Biochemist: The target is a MIP18 family-like domain-containing protein, possibly just one domain of it: MAGEVTQERVMEALKEVYDPEIPFNVVDLGLVYGVEVDGRKVKVKMTLTAIGCPMSYFLVEMVRDVIKEKIPEVEDVEVDLVFDPPWTPDRIKPEVRRLLGI

The starting binder is this nanobody: EVQLVESGGGVVQPGGSLRLSCAASGFTSNNYLMYWYRQAAGIERELIASITSRGGTFYVDSVKGRFTISRDNSENTMYLQMNSLRAEDTGLYYCAARSVESLGLPSEDAYYWGQGTLVTVSS

Computed backbone of the complex, before any changes:
């Protein structure tokens, strides 16, 4: 039975998406700035751990792919990469900061 | 100053194995992330695997199950064990490293790079 597309389901799916350059999930790294759901359409507002990162395209595609895999009801995923406000390591979950030694 | 030196590249048959090494020097602590990138002729350098100082790893799908990244912090050396090699694995393999203190800085200032070691998979 198909379920409702919700912000909670999207955030759970995003916990399965790992940053390739810092191998923890994008939620725990503090990279997700917001999630908007409009029916079966999802918009993810997120950033990167380094400005000008060459892996940005790869990460965007991973986000799209994982959301569609985990939430088959989703019709469209838009990823909006933003750099304002700038990401800082303070956004990383405390447990992850300790594992990184920061 | 930081230096990364790759070794272990060579010519190998499809289905074969190689083990690459990257010796790191000049870091003041073990607290840095390490990476293997590869570059095939005519395309952009691509990340294939990463490892933290505490053993956390990431692999791109094209190498999962075939390649294993590992690290010996006491020797400041990272390895890439490559099994079941395919022609599409041919390329120049680069070691890279990023200090955790550089997180949030521009990408160009955050990374150290080796000069690369060539892997050729052909019969």
């Amino acid at each position: 039975m198909a379920g409702e597309v919700t912000q909670e389901r999207v955030m759970e799916a995003l916990k399965e998406v790992y940053d390739p350059e810092i191998p923890f999930n994008v939620v725990d790294l503090g990279l997700v700035y917001g999630v908007e759901v409009d029916g079966r359409k999802v918009k993810v507002k997120m950033t990167l751990t380094a400005i000008g990162c060459p892996m940005s395209y790869f990460l965007v595609e991973m986000v799209r792919d994982v959301i569609k895999e985990k939430i088959p009801e989703v019709e469209d995923v838009e990823v909006d990469l933003v750099f304002d406000p700038p990401w800082t390591p303070d956004r990383i979950k405390p447990e992850v900061r300790r594992l990184l030694g920061i | 100053e930081v230096q990364l030196v790759e070794s272990g590249g060579g010519v190998v048959q499809p289905g074969g194995s190689l083990r690459l090494s990257c010796a790191a020097s000049g870091f003041t602590s073990n607290n840095y992330l390490m990476y293997w990138y590869r570059q095939a002729a005519g395309i952009e350098r691509e990340l294939i695997a990463s490892i933290t100082s505490r053993g956390g790893t990431f692999y791109v799908d094209s190498v999962k199950g075939r390649f294993t990244i590992s690290r010996d912090n006491s020797e400041n050396t990272m390895y890439l064990q490559m099994n079941s090699l395919r022609a599409e694995d041919t390329g120049l393999y680069y070691c890279a490293a990023r200090s955790v203190e550089s997180l949030g800085l521009p990408s160009e200032d955050a990374y150290y790079w080796g000069q690369g070691t060539l892997v050729t998979v052909s019969s």

How does it sit on the target?

Structural biologist: The structures and binding effects here may be plausible, but all are computed rather than measured. Numbering is sequential along each chain and follows no antibody scheme.

The binder gathers around a target loop containing P20, E21 and P23. Binder Y35, R98 and Y111 engage E21, while S50, T52 and F58 in CDR2 meet the prolines. In CDR3, L103 rests against target I22, W87 and P89, and in CDR1, N31 reaches the target's C-terminal backbone.

Biochemist: What does the first trial, R54T+R98N, do?

Structural biologist: It gives a poorer predicted binder, so the starting design remains the template, meaning the best design so far. Binder R54, in CDR2, hydrogen-bonds to the backbone of target R98. The binder's own R98, in CDR3, forms a salt bridge with target E21 and hydrogen-bonds to T49. The variant cannot be placed reliably. Losing the charge pair may matter, but the changes are not separated.

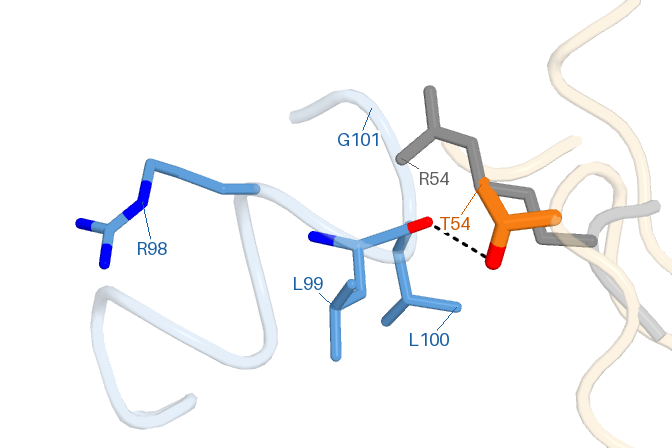
R54T near target R98, L99, L100 and G101, with the old side chain gray, the new one orange and target residues blue. Here and below, any dashes link polar atoms that lie close in one sampled model; the text follows the consensus of the predictions, so the two can differ.

Biochemist: What about S50G, in CDR2?

Structural biologist: That is also a poorer predicted binder. S50 hydrogen-bonds to the backbone of target P20. Glycine lacks the hydroxyl and makes the chain more flexible, either of which might explain why no dependable binding mode emerges.

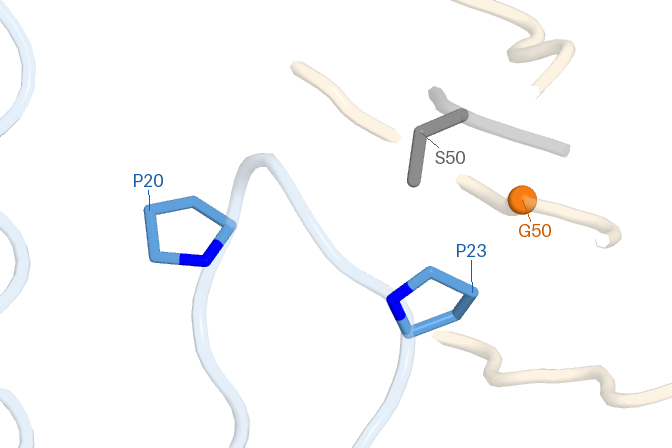
S50G beside target P20 and P23.

Biochemist: How does L105I+D109E, in CDR3, fare?

Structural biologist: It is a better predicted binder and becomes the template. L105 grazes target T49, A50 and I51, whereas I105 grazes only A50. Neither acid at position 109 keeps a target contact. Binder R98 and S107 actually lose their hydrogen bonds to the backbones of target T49 and I51, respectively. The contacts do not explain the gain.

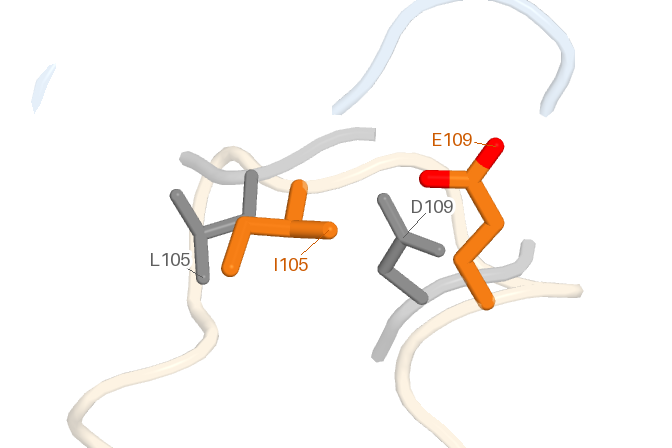
L105I+D109E, with no target residue near enough to draw.

Biochemist: And Y35N+F58Y, in CDR1 and CDR2?

Structural biologist: The pair makes a far poorer predicted binder. In the template, Y35 lies against target E21 and hydrogen-bonds to its backbone, while F58 covers target P20. The variant's position is uncertain. Asparagine may be too short to do the tyrosine's job, though this trial alone cannot assign the blame.

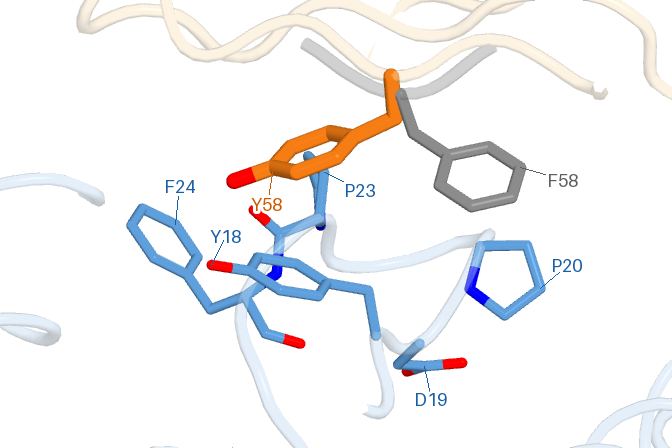
F58Y near target Y18, P20 and P23, with the variant laid onto the template's pose.

Biochemist: What happens with N31F+L33I, both in CDR1?

Structural biologist: A much poorer predicted binder results, with no trustworthy placement. N31 hydrogen-bonds to the backbone of target G101, and L33 brushes target E21, P23 and L100. A phenyl ring cannot supply that bond, and isoleucine branches closer to the backbone than leucine does. Either could disturb the fit.

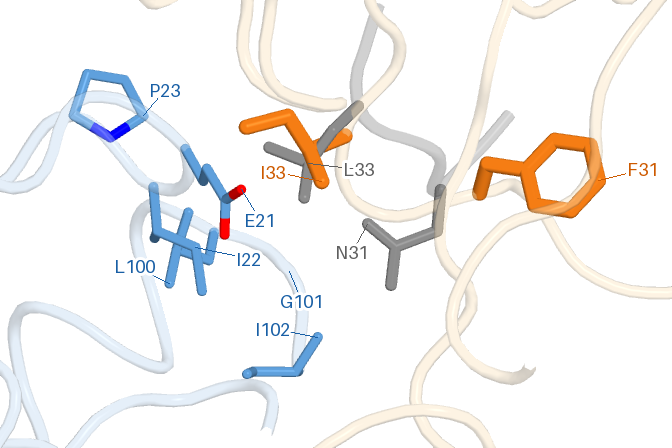
N31F+L33I among target E21, P23, L100 and G101.

Biochemist: What comes of N31D+L103R?

Structural biologist: This too is a far poorer predicted binder, and its new contacts cannot be read with confidence. Aspartate lacks the amide donor that N31 can offer the backbone of target G101. Arginine brings a charge to where L103 nestles against the nonpolar target residues I22 and W87. Both are plausible mismatches.

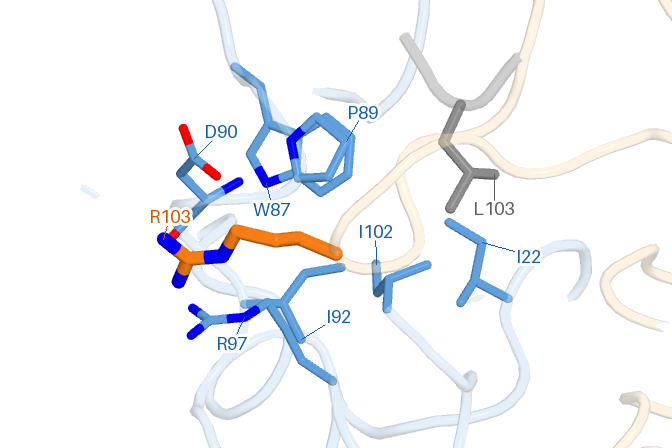
L103R near target I22, W87 and P89, with the variant superimposed on the template's pose.

Biochemist: How about S107V+Y111I, in CDR3?

Structural biologist: It is a comparable predicted binder, and the template stays. S107 and Y111 each hydrogen-bond to target E21. Afterwards V107 simply leans on E21, and I111 has no lasting target contact. Those hydroxyl bonds appear dispensable, unless the new packing compensates.

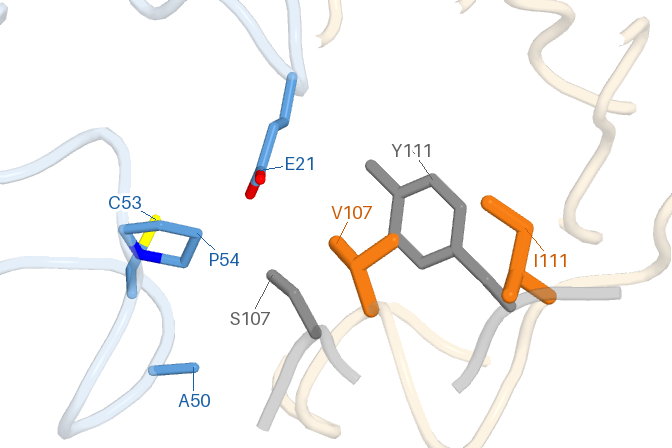
S107V+Y111I with target E21, A50, C53 and P54.

Biochemist: What does F58Y+E108D give?

Structural biologist: Neither a better nor a poorer predicted binder, so it is not kept. Y58 spreads across target Y18, P20 and P23, where the template's F58 meets P20. In CDR3, D108 loses the faint contact E108 has with target G52. Tyrosine seems acceptable at 58, which points to Y35N as the likelier cause of the loss with Y35N+F58Y.

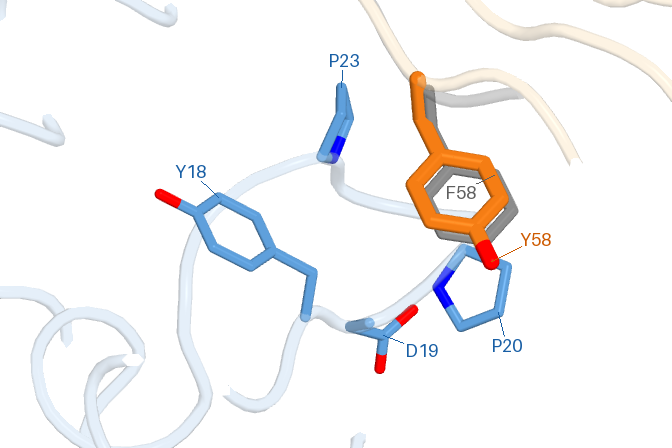
F58Y beside target Y18, D19, P20 and P23.

Biochemist: What about S50N?

Structural biologist: Asparagine there makes a poorer predicted binder, without a well-defined pose. It can form hydrogen bonds, but it is larger than serine and may not meet the backbone of target P20 at the same angle. Together with the glycine result, this suggests that both size and bonding geometry count.

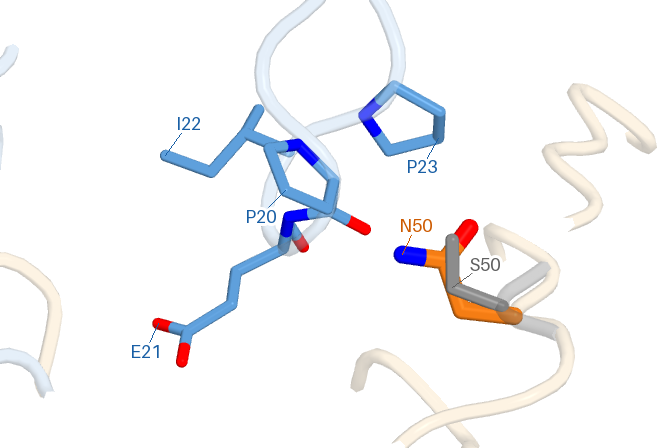
S50N near target P20, E21, I22 and P23, with the variant laid onto the template's pose.

Biochemist: And S50R+S53G, in CDR2?

Structural biologist: That variant is a far poorer predicted binder, and where it would sit is unclear. S53 has no persistent target contact, whereas S50 holds the backbone of target P20. A long arginine could crowd that spot, although glycine at 53 might also loosen CDR2.

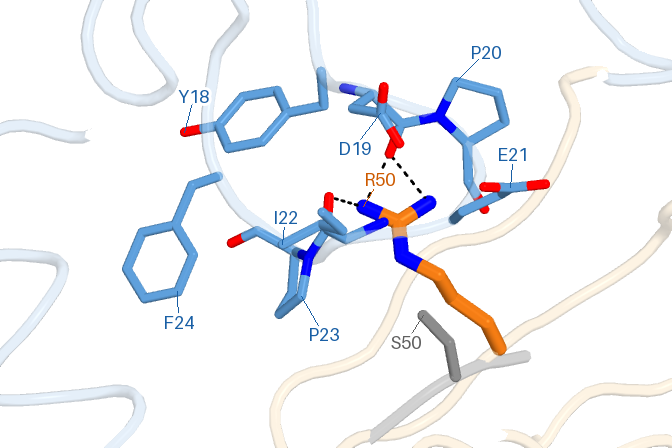
S50R with the target stretch from Y18 to F24.

Biochemist: How does R98H+L103D turn out?

Structural biologist: As a much poorer predicted binder, with no credible docking arrangement. Histidine is shorter than arginine and mostly neutral, so it is unlikely to preserve binder R98's salt bridge to target E21. Aspartate is ill suited to replacing L103 against target I22 and W87. Either change could be responsible.

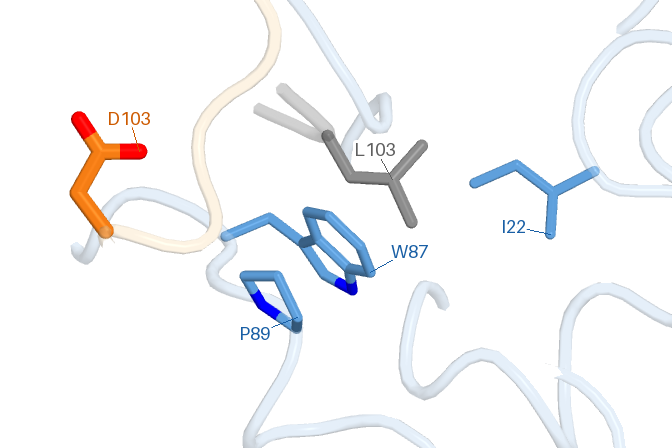
L103D near target I22, W87 and P89, with the variant superimposed on the template's pose.

Biochemist: What is the effect of P106D+S107D?

Structural biologist: The predicted binder is about as good as the template, which is retained. P106 skims target A50 and I51, and D106 skims just I51. D107 gives up the serine's hydrogen bond to target E21, and binder L103 slips off target W87. This part of CDR3 seems to tolerate even added negative charge.

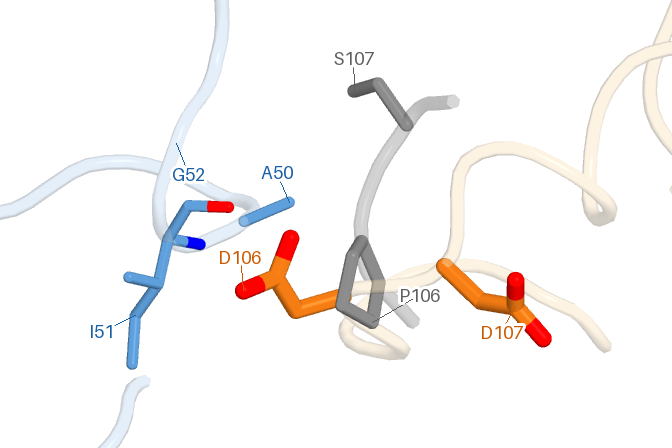
P106D+S107D near target A50, I51 and G52, with the old binder laid onto the new pose.

Biochemist: And L33V+P106I?

Structural biologist: Here the predicted binder is far poorer and cannot be positioned with any certainty. L33 only lightly touches target E21, P23 and L100, as P106 does A50 and I51, so the contacts hardly explain it. Position 106 accepts aspartate, and both trials with a beta-branched residue at 33 fare badly. That casts suspicion on L33V, though it is never tested alone.

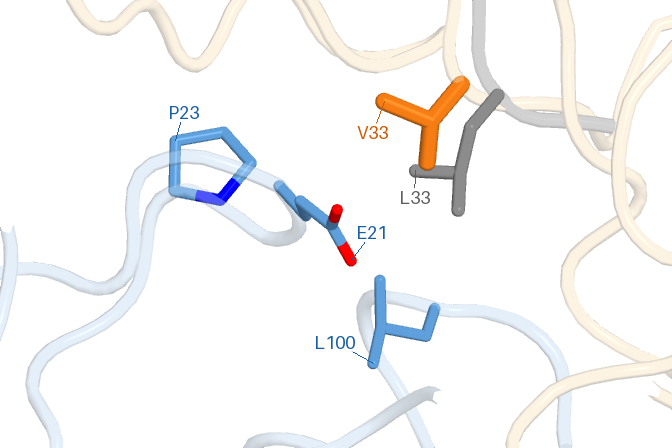
L33V with target E21, P23 and L100.

Biochemist: What does G56N, in CDR2, do?

Structural biologist: It yields a far better predicted binder, which becomes the template. Glycine scarcely reaches target P23, whereas asparagine lies against target F24. Binder L103 loses its contact with target W87, apparently at an affordable cost. The gain belongs to this single change, probably because its flat amide covers aromatic surface that glycine cannot reach.

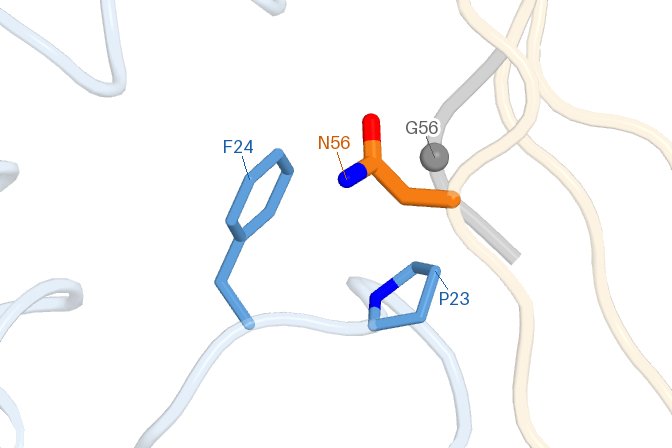
G56N beside target P23 and F24.

Biochemist: How does L103I+G104A, in CDR3, compare?

Structural biologist: It is a similar predicted binder and is not carried forward. I103 keeps the contact with target I22, regains W87 and hydrogen-bonds through its backbone to T49. A104 brushes target A50 as well as T49 and W87, which glycine already grazes. Another aliphatic residue seems to suit 103, but the added contacts bring no clear benefit.

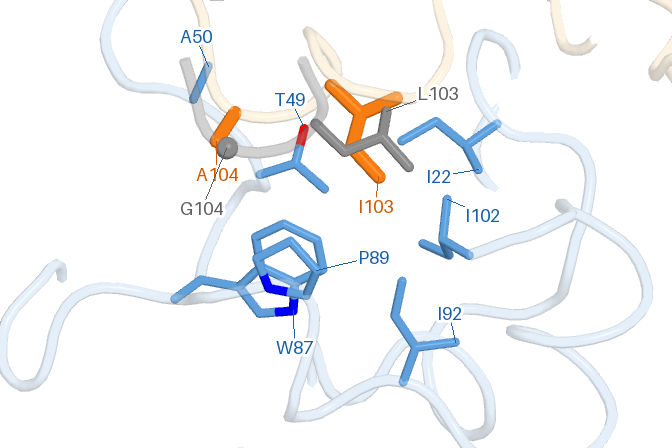
L103I+G104A among target I22, T49, A50 and W87.

Biochemist: What about R54G+N56G?

Structural biologist: Those glycines produce a far poorer predicted binder. In this template R54 rests on target L99, a contact that G54 loses. G56 gives up target F24 and again just grazes P23. Binder L103 recovers target W87, but that does not compensate. Undoing G56N could account for much of the drop, leaving R54G's share unknown.

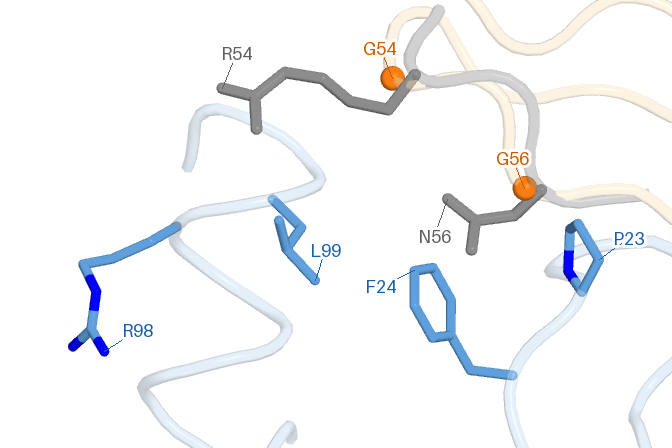
R54G+N56G near target P23, F24, R98 and L99.

Biochemist: And R54A+Y111A?

Structural biologist: This is a better predicted binder, and both changes are kept. A54 still rests on L99, in a target helix, so a methyl group seems enough for that nonpolar contact. A111 loses the tyrosine's hydrogen bond to target E21 and has no stable contact. The contacts do not explain the improvement, and neither change can be credited alone.

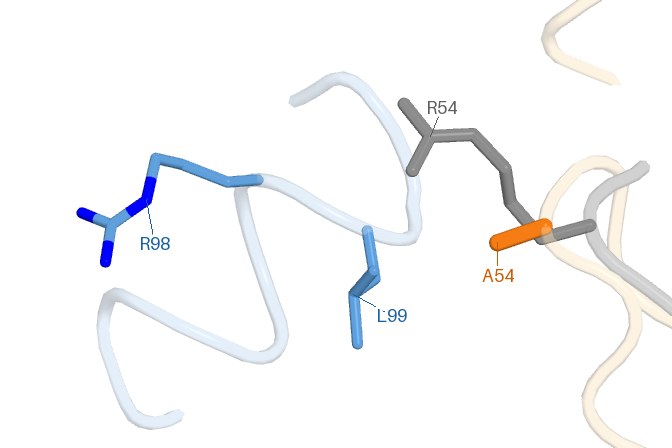
R54A beside target R98 and L99.

Biochemist: Which design comes out best overall?

Structural biologist: The one carrying R54A+G56N+L105I+D109E+Y111A, a far better predicted binder than the start, with a confidently modelled interface: EVQLVESGGGVVQPGGSLRLSCAASGFTSNNYLMYWYRQAAGIERELIASITSAGNTFYVDSVKGRFTISRDNSENTMYLQMNSLRAEDTGLYYCAARSVESLGIPSEEAAYWGQGTLVTVSS

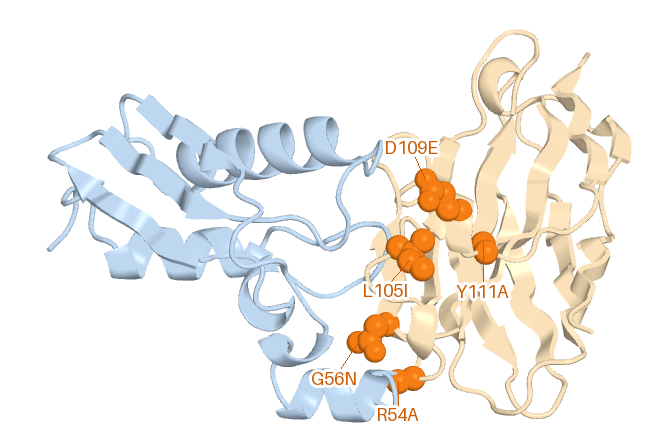
The final complex, with the target pale blue, the binder pale orange and side chains that differ from the start as orange spheres.

Biochemist: So what does this target want from a binder?

Structural biologist: The predictions favor a close fit around the target loop from Y18 to F24. Binder Y35 and a small S50 offer hydroxyls to its backbone, an aromatic ring at 58 covers Y18 and P20, and T52 meets P23. N56 against target F24 is the clearest single gain.

Around that core, they favor an aliphatic residue at 103 on target I22, nonpolar contact from 54 to target L99, and N31 at the backbone of target G101. Binder 107 and 111 tolerate losing their hydrogen bonds to target E21. Keeping binder L33 and R98 looks prudent, although neither is a main contact in the final model and each is changed only alongside another residue.

The predictions disfavor removing or enlarging the side chain at 50. On the weaker evidence of paired changes, they also disfavor shortening Y35, replacing the amide at 31 and putting either charge at 103.